A tryptophan on a beta strand is the most distinctive residue of this site on proteasome assembly chaperone 4 from Cyclophyllidea, an order of tapeworms. The site's strands carry mostly aromatic and aliphatic side chains, while its loops are largely polar.

Target sequence: MAGADWMYKSNFDVQYRNLEIDSTGLKYPLKSFIMQLNSSYFIWIGDSSKQFFGLSVSIPSHNELVSTSSILHSNSLFPSARSSPETTLSKRLAKRLSCPVYLSLSVDRSMLDNWDLVDPITRKTLSEEVETQLLCNFSDVLRIQRNSK

The starting design is a helical minibinder of 75 residues: SEIAELLYIPDDGEVMDRMEEIAGRNPKFKPEWMDVLRKLYDQQGIPARDLIKLFALLVYLFDEEKYLEEYALIA

Predicted complex (target, then binder):
Amino acid sequence: MAGADWMYKSNFDVQYRNLEIDSTGLKYPLKSFIMQLNSSYFIWIGDSSKQFFGLSVSIPSHNELVSTSSILHSNSLFPSARSSPETTLSKRLAKRLSCPVYLSLSVDRSMLDNWDLVDPITRKTLSEEVETQLLCNFSDVLRIQRNSK
Amino acid sequence: SEIAELLYIPDDGEVMDRMEEIAGRNPKFKPEWMDVLRKLYDQQGIPARDLIKLFALLVYLFDEEKYLEEYALIA
């Protein structure tokens, strides 16, 4: 009896997808894992090394501010700087989705070194391309929430 | 499976303890990953039952096919 109730409460939509990112003439074969929680999303973005380096949370408020904190200290080259790739992406996703976002950006250092490089053709940074492709993979889970965009 | 059996444990604290036991027997499961799960449970208030899917991801992060098989059991 309790096991059946538990399974219904834990039966959130989960997506595990490839992200094939092309930016600045380079190809980044990434993977995404998206888990829909009751009122938030957990998102892991990784590469073929299949690591879990850290976790950040961003929480939007009703006054358009987004608060962000690191739950697990990333083992990346980004010390607690305000503009780290993981926290920056979590802020943008939380704003776009209007809910808390738990984000792990567990990719290779070379990609993080290039995170803010602008592709001269698309005029997007690598981070913006990752955000765009990630949101395309959300469509099966978030199509109703994205309808008004 | 041992991960799927977690779904039938009604006490959240016991679920978390069993995850840690399972993780401790897996040499590829890094201790800091269990630290993440504990922080999500203790500090962010995510129920242990919701964390079972993340735990399965972390156990099978190296083998997508095994994760998808396990996900079918825990979905």
């Amino acid at each position: 009896m309790a096991g059946a109730d538990w399974m219904y409460k834990s039966n959130f939509d989960v997506q595990y997808r490839n992200l094939e990112i092309d930016s600045t003439g380079l190809k980044y074969p990434l993977k995404s894992f998206i888990m829909q929680l009751n009122s938030s999303y957990f998102i892991w973005i990784g590469d073929s090394s299949k690591q879990f380096f850290g976790l950040s949370v961003s929480i939007p408020s009703h006054n358009e501010l987004v608060s962000t904190s690191s739950i697990l200290h990333s083992n990346s080259l980004f010390p607690s700087a305000r503009s780290s790739p993981e926290t920056t992406l979590s802020k943008r996703l939380a704003k776009r989705l209007s809910c808390p976002v738990y984000l792990s950006l567990s990719v290779d250092r070379s990609m993080l070194d290039n995170w803010d490089l602008v592709d001269p053709i698309t005029r997007k940074t690598l981070s913006e391309e990752v955000e765009t492709q990630l949101l395309c993979n959300f469509s099966d889970v978030l199509r109703i929430q994205r309808n008004s965009k | 499976s041992e991960i799927a059996e977690l779904l039938y444990i009604p006490d959240d604290g016991e679920v978390m303890d069993r995850m840690e036991e399972i993780a401790g027997r897996n040499p590829k499961f890094k201790p800091e990953w269990m630290d993440v799960l504990r922080k999500l449970y203790d500090q962010q208030g995510i129920p242990a039952r919701d964390l079972i899917k993340l735990f399965a991801l972390l156990v099978y992060l190296f083998d997508e096919e095994k994760y998808l098989e396990e996900y079918a059991l825990i979905a």

Every structure and binding effect here is inferred by computation, and none has been observed experimentally. Each variant mutates the incumbent, the best binder so far.

Q: What does D63N do in the binder's loop before helix 5?

A: Predicted affinity holds level, so the starting design remains the incumbent. D63 only grazes target K50, and the neutral asparagine has no lasting partner. The pose shifts, bringing binder L61 onto target Y16 while some other packing is lost.

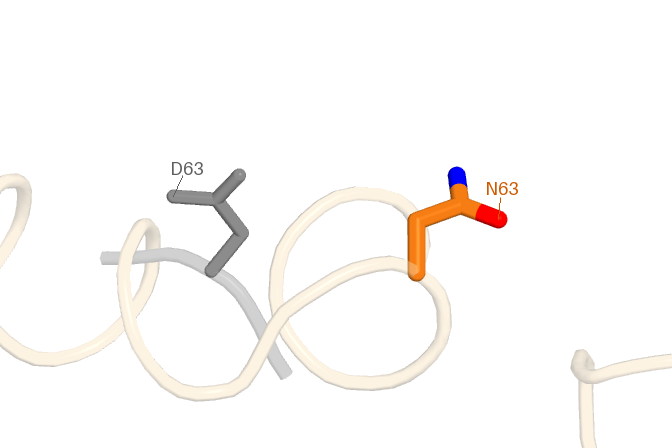
D63N, with the old binder laid onto the new pose and no target residue near enough to draw; close-ups show old side chains gray, new ones orange and target residues blue. Here and below, any dashes link polar atoms that lie close in one sampled model; the description keeps to bonds found in a majority of the models.

Q: How does K39R, an exchange of positive side chains in helix 3, fare?

A: It ranks about the same and is not kept. Lysine and arginine both pack against target I71 and hydrogen-bond to its backbone, so either long donor seems to serve.

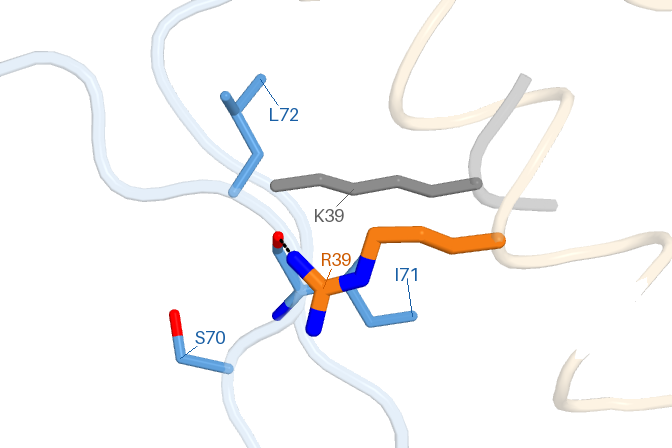
K39R beside target S70, I71 and L72.

Q: What follows from K53L in helix 4?

A: Computed binding goes down. K53 lies against target M35 and hydrogen-bonds to the backbone of target F12. A leucine side chain cannot donate that bond, which may explain the loss, though the variant cannot be placed reliably.

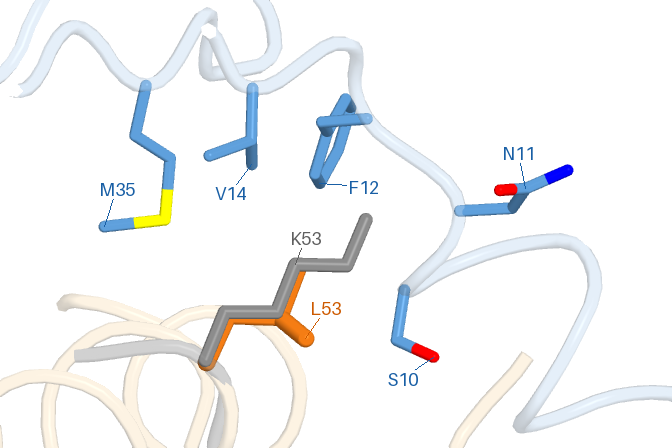
K53L laid onto the earlier pose, with target S10, N11, F12, V14 and M35.

Q: Does Y71S, in helix 5, move the ranking?

A: Not appreciably. Y71 rests on target V14, whereas the small serine makes no consistent contact. That packing appears dispensable in this design.

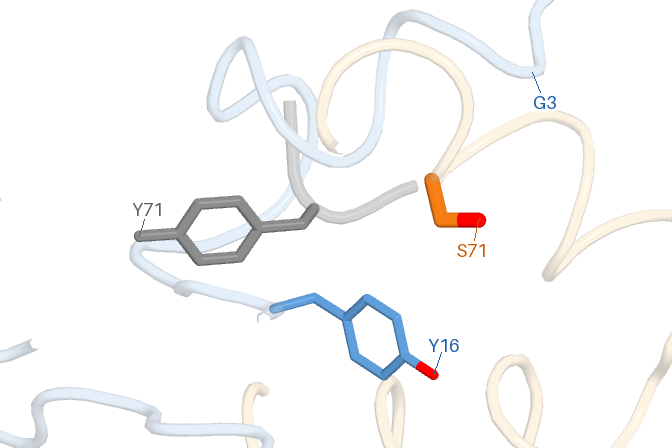
Y71S with target G3 and Y16, the old binder laid onto the new pose.

Q: What happens with P10W, in an early binder loop?

A: Predicted affinity is essentially unchanged. Neither proline nor tryptophan engages the target steadily, and a large ring presumably adds little without a surface to settle on.

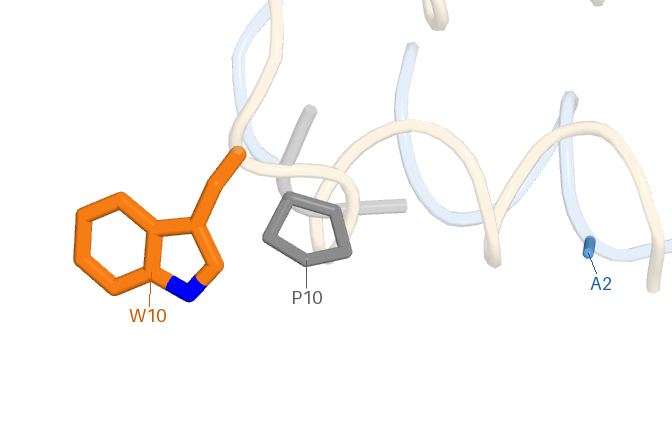
P10W near target A2.

Q: How does Y71K, which puts a charge on helix 5, compare?

A: It ranks alongside the incumbent. Lysine trades the tyrosine's packing on target V14 for packing and a salt bridge with target D13. Since serine does about as well with neither, this position seems to contribute little.

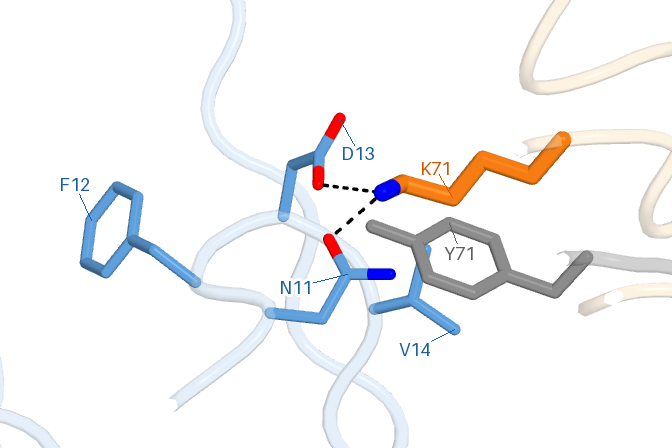
Y71K with target N11, F12, D13 and V14.

Q: What is the effect of L58N in helix 4?

A: Predicted affinity decreases. L58 packs against F52, in a target loop, and a polar amide is probably a poor substitute beside that ring. The variant's pose is too uncertain to say where the asparagine goes.

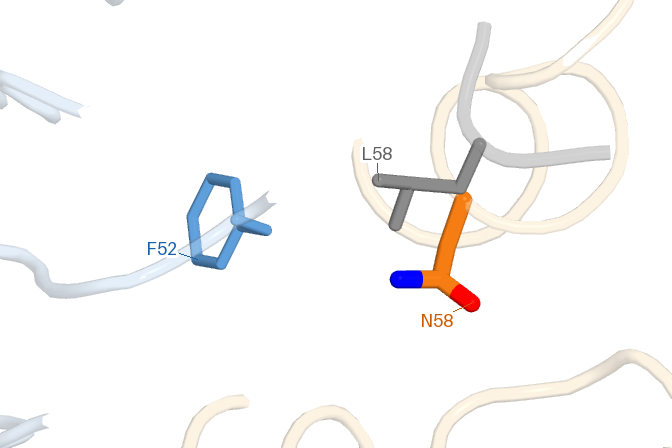
L58N beside target F52.

Q: Where does E64D, a shorter acid in helix 5, rank?

A: About level with the incumbent. E64 lies on target Y16 and forms a salt bridge with target K31, and aspartate keeps neither contact. In the shifted pose binder L68 meets target Y16, which may compensate.

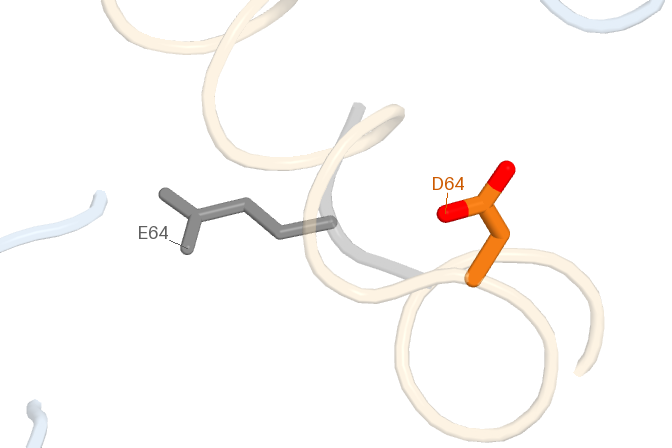
E64D, the old binder laid onto the new pose, with no target residue close enough to show.

Q: What comes of L54W in helix 4?

A: The variant ranks worse. L54 sits against target F42, on a strand. The much larger tryptophan may not fit there, although crowding remains a guess without a dependable pose.

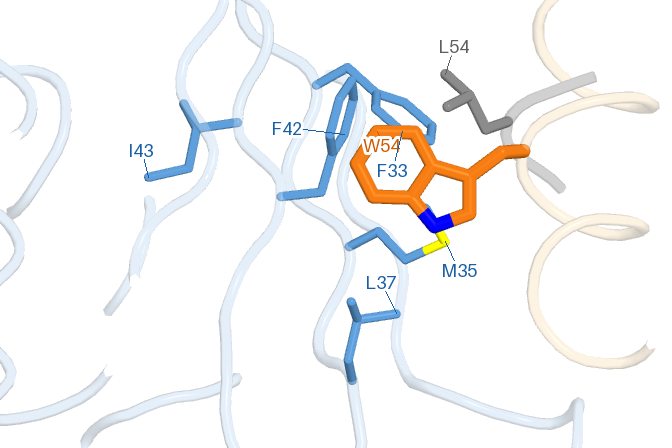
L54W laid onto the earlier pose, among target F33, M35, L37, F42 and I43.

Q: How does the design respond to Y67H in helix 5?

A: Computed binding stays about the same. Y67 packs on target F33, but the model with the smaller, more polar histidine is uncertain, so contacts cannot explain the tie.

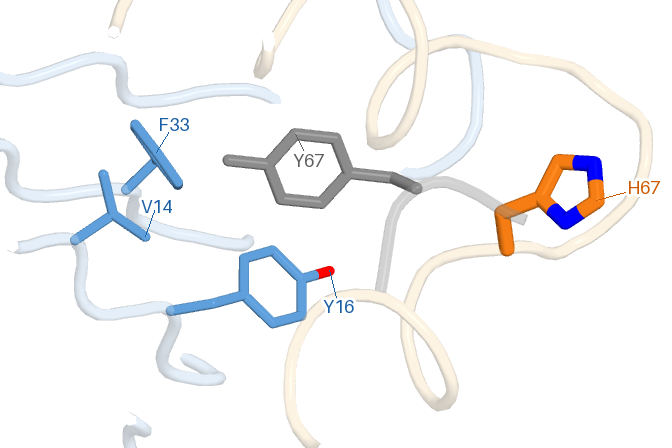
Y67H with target V14, Y16 and F33.

Q: What does D50N, which removes a charge from helix 4, do?

A: Computed binding goes down. D50 touches target F12 and L37, and the variant has no trustworthy placement. Asparagine is similar in size, which points to charge or hydrogen bonding, but those packing contacts do not reveal the cause.

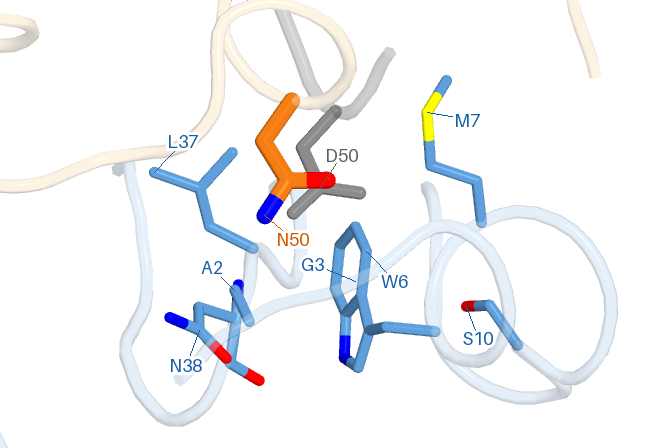
D50N with nearby target residues, including W6, L37 and N38.

Q: And K53E, a charge reversal in helix 4?

A: Predicted affinity decreases, and the pose is unresolved. Like leucine, glutamate cannot replace the lysine's hydrogen bond to the backbone of target F12. Both results suggest a preference for a long, positive side chain that can also lie along target M35.

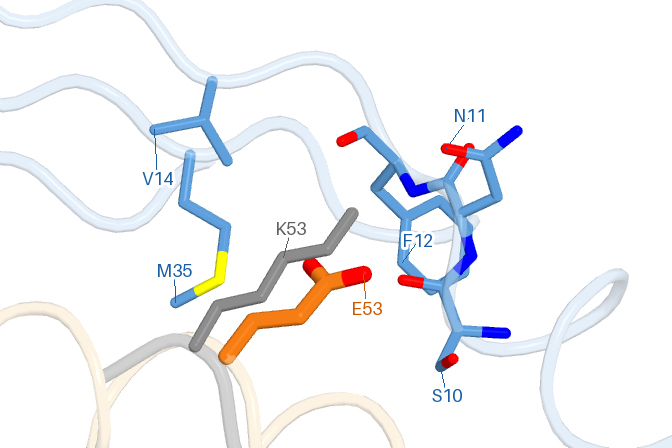
K53E laid onto the earlier pose, with target S10, N11, F12, V14 and M35.

Q: How does L57F, in helix 4, fare?

A: Predicted affinity increases greatly, and this variant replaces the starting design as the incumbent. Leucine packs only on target F33, whereas phenylalanine, in a shifted pose, reaches target Y16, F33 and W44. Its broad ring probably fills space among these aromatics that leucine leaves open. Binder R49 loses its contact with target W6, as it also does in several neutral variants.

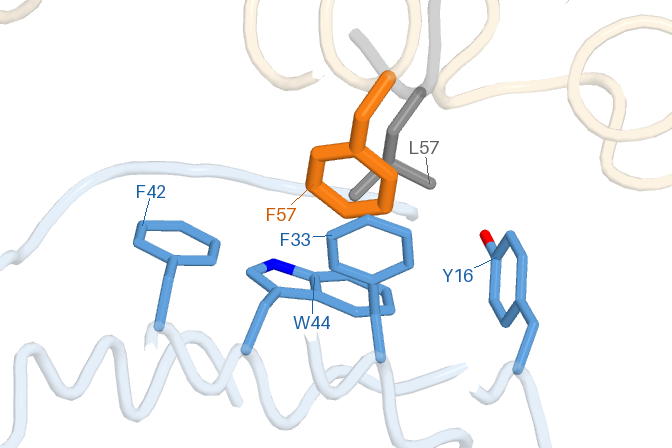
L57F among target Y16, F33, F42 and W44.

Q: With L57F in place, what does Y67F do in helix 5?

A: Computed binding goes up, and the new incumbent carries both mutations. Either ring packs on target Y16 and F33, so shedding the hydroxyl may simply suit this nonpolar patch.

Changes elsewhere could also contribute. Binder F57 gains target F42, binder D50 hydrogen-bonds to the backbone of target N38, and binder E64 adds a salt bridge to target K50. Meanwhile, binder V36 leaves target I71, and binder K53 loses a salt bridge with target D13.

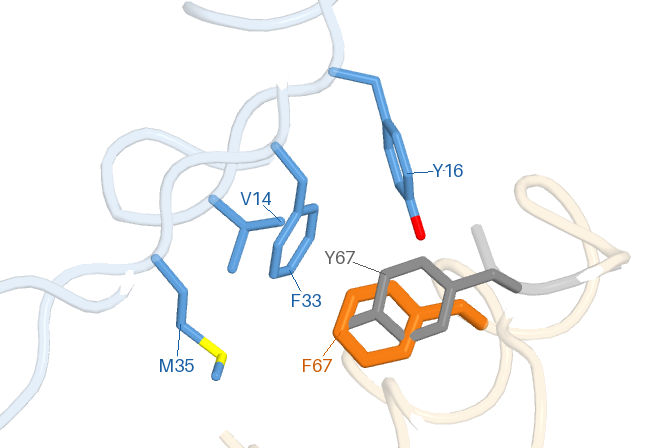
Y67F with target V14, Y16, F33 and M35.

Q: Does Q44N, in helix 3, alter predicted affinity?

A: Hardly, and the incumbent stays. Binder Q44 leans on target Y102, while the shorter asparagine only brushes target V57, I71 and Y102. Close packing from this amide seems to matter little.

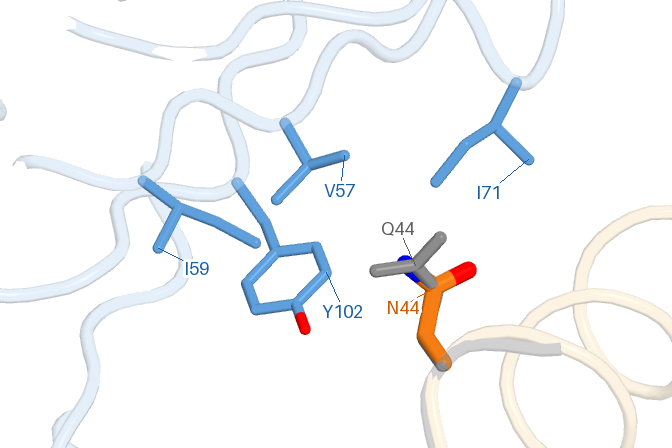
Q44N near target V57, I59, I71 and Y102.

Q: What is the result of L58A in helix 4?

A: It ranks far worse. Alanine loses the leucine's contact with target F52, and the pose shifts. Binder V36 moves from target L72 to F52, binder W33 loses its hydrogen bond to the target F52 backbone, and binder D50 comes off target L37. A restored salt bridge between binder K53 and target D13 does not make up the difference. Together with L58N, this suggests that the position needs both bulk and nonpolar character.

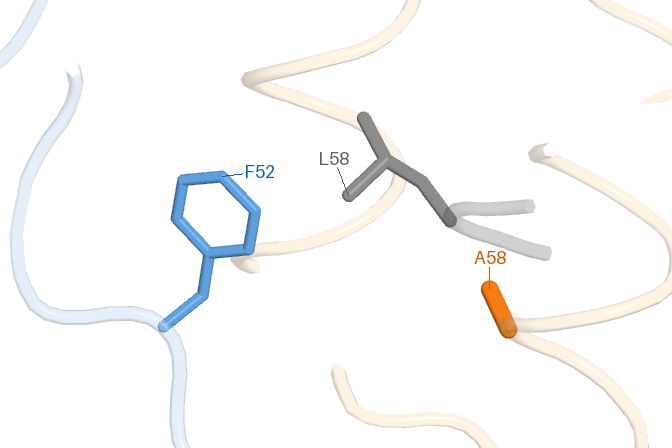
L58A beside target F52.

Q: What is the result of V36A in helix 3?

A: Computed binding is much the same, and the mutation is not carried forward. Valine packs on target L72, while alanine just skims target L55, I71 and L72. Binder Q44 picks up target V57, perhaps offsetting the looser fit.

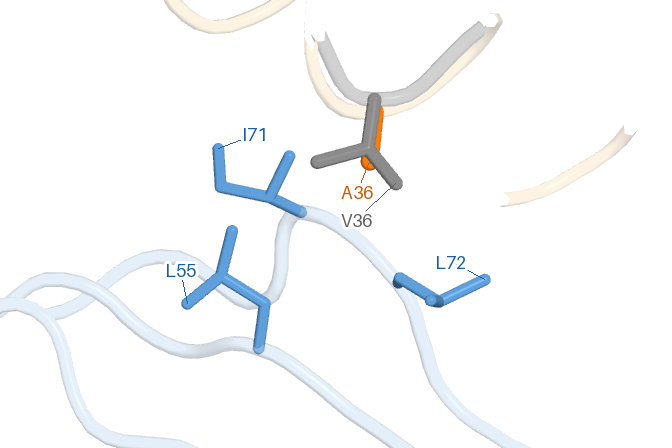
V36A with target L55, I71 and L72.

The best design overall is L57F+Y67F, which ranks far better than the start and has a confidently predicted interface: SEIAELLYIPDDGEVMDRMEEIAGRNPKFKPEWMDVLRKLYDQQGIPARDLIKLFAFLVYLFDEEKFLEEYALIA

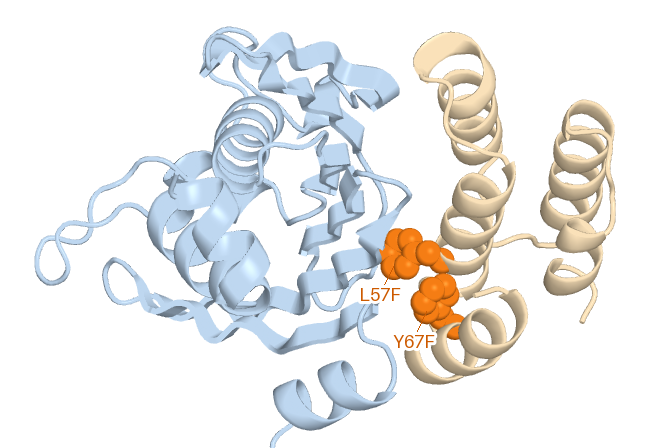
The whole final complex, with the target pale blue, the binder pale orange and the side chains changed by L57F+Y67F as orange spheres.

The predictions favor a binder that lays well-fitted nonpolar side chains across the target's aromatic residues. Phenylalanine at binder position 57 brings the largest gain and, in the final design, meets target Y16, F33, F42 and W44. A second phenylalanine at 67 shares target Y16 and F33. Leucine suits binder positions 54 and 58, against target F42 and F52 respectively. Beside this core, the predictions prefer the binder's lysine at 53 and aspartate at 50. Binder W33 on target F52, and binder L40 on target L55, I71 and Y102, extend the modelled interface, though no variant tests them.

The changes to avoid in the binder are a small or polar residue at 58, tryptophan at 54, leucine or glutamate at 53, and asparagine at 50. Binder positions 10, 36, 39, 44, 63, 64 and 71 tolerate the substitutions tried, but none of those raises predicted affinity, even when it adds a salt bridge.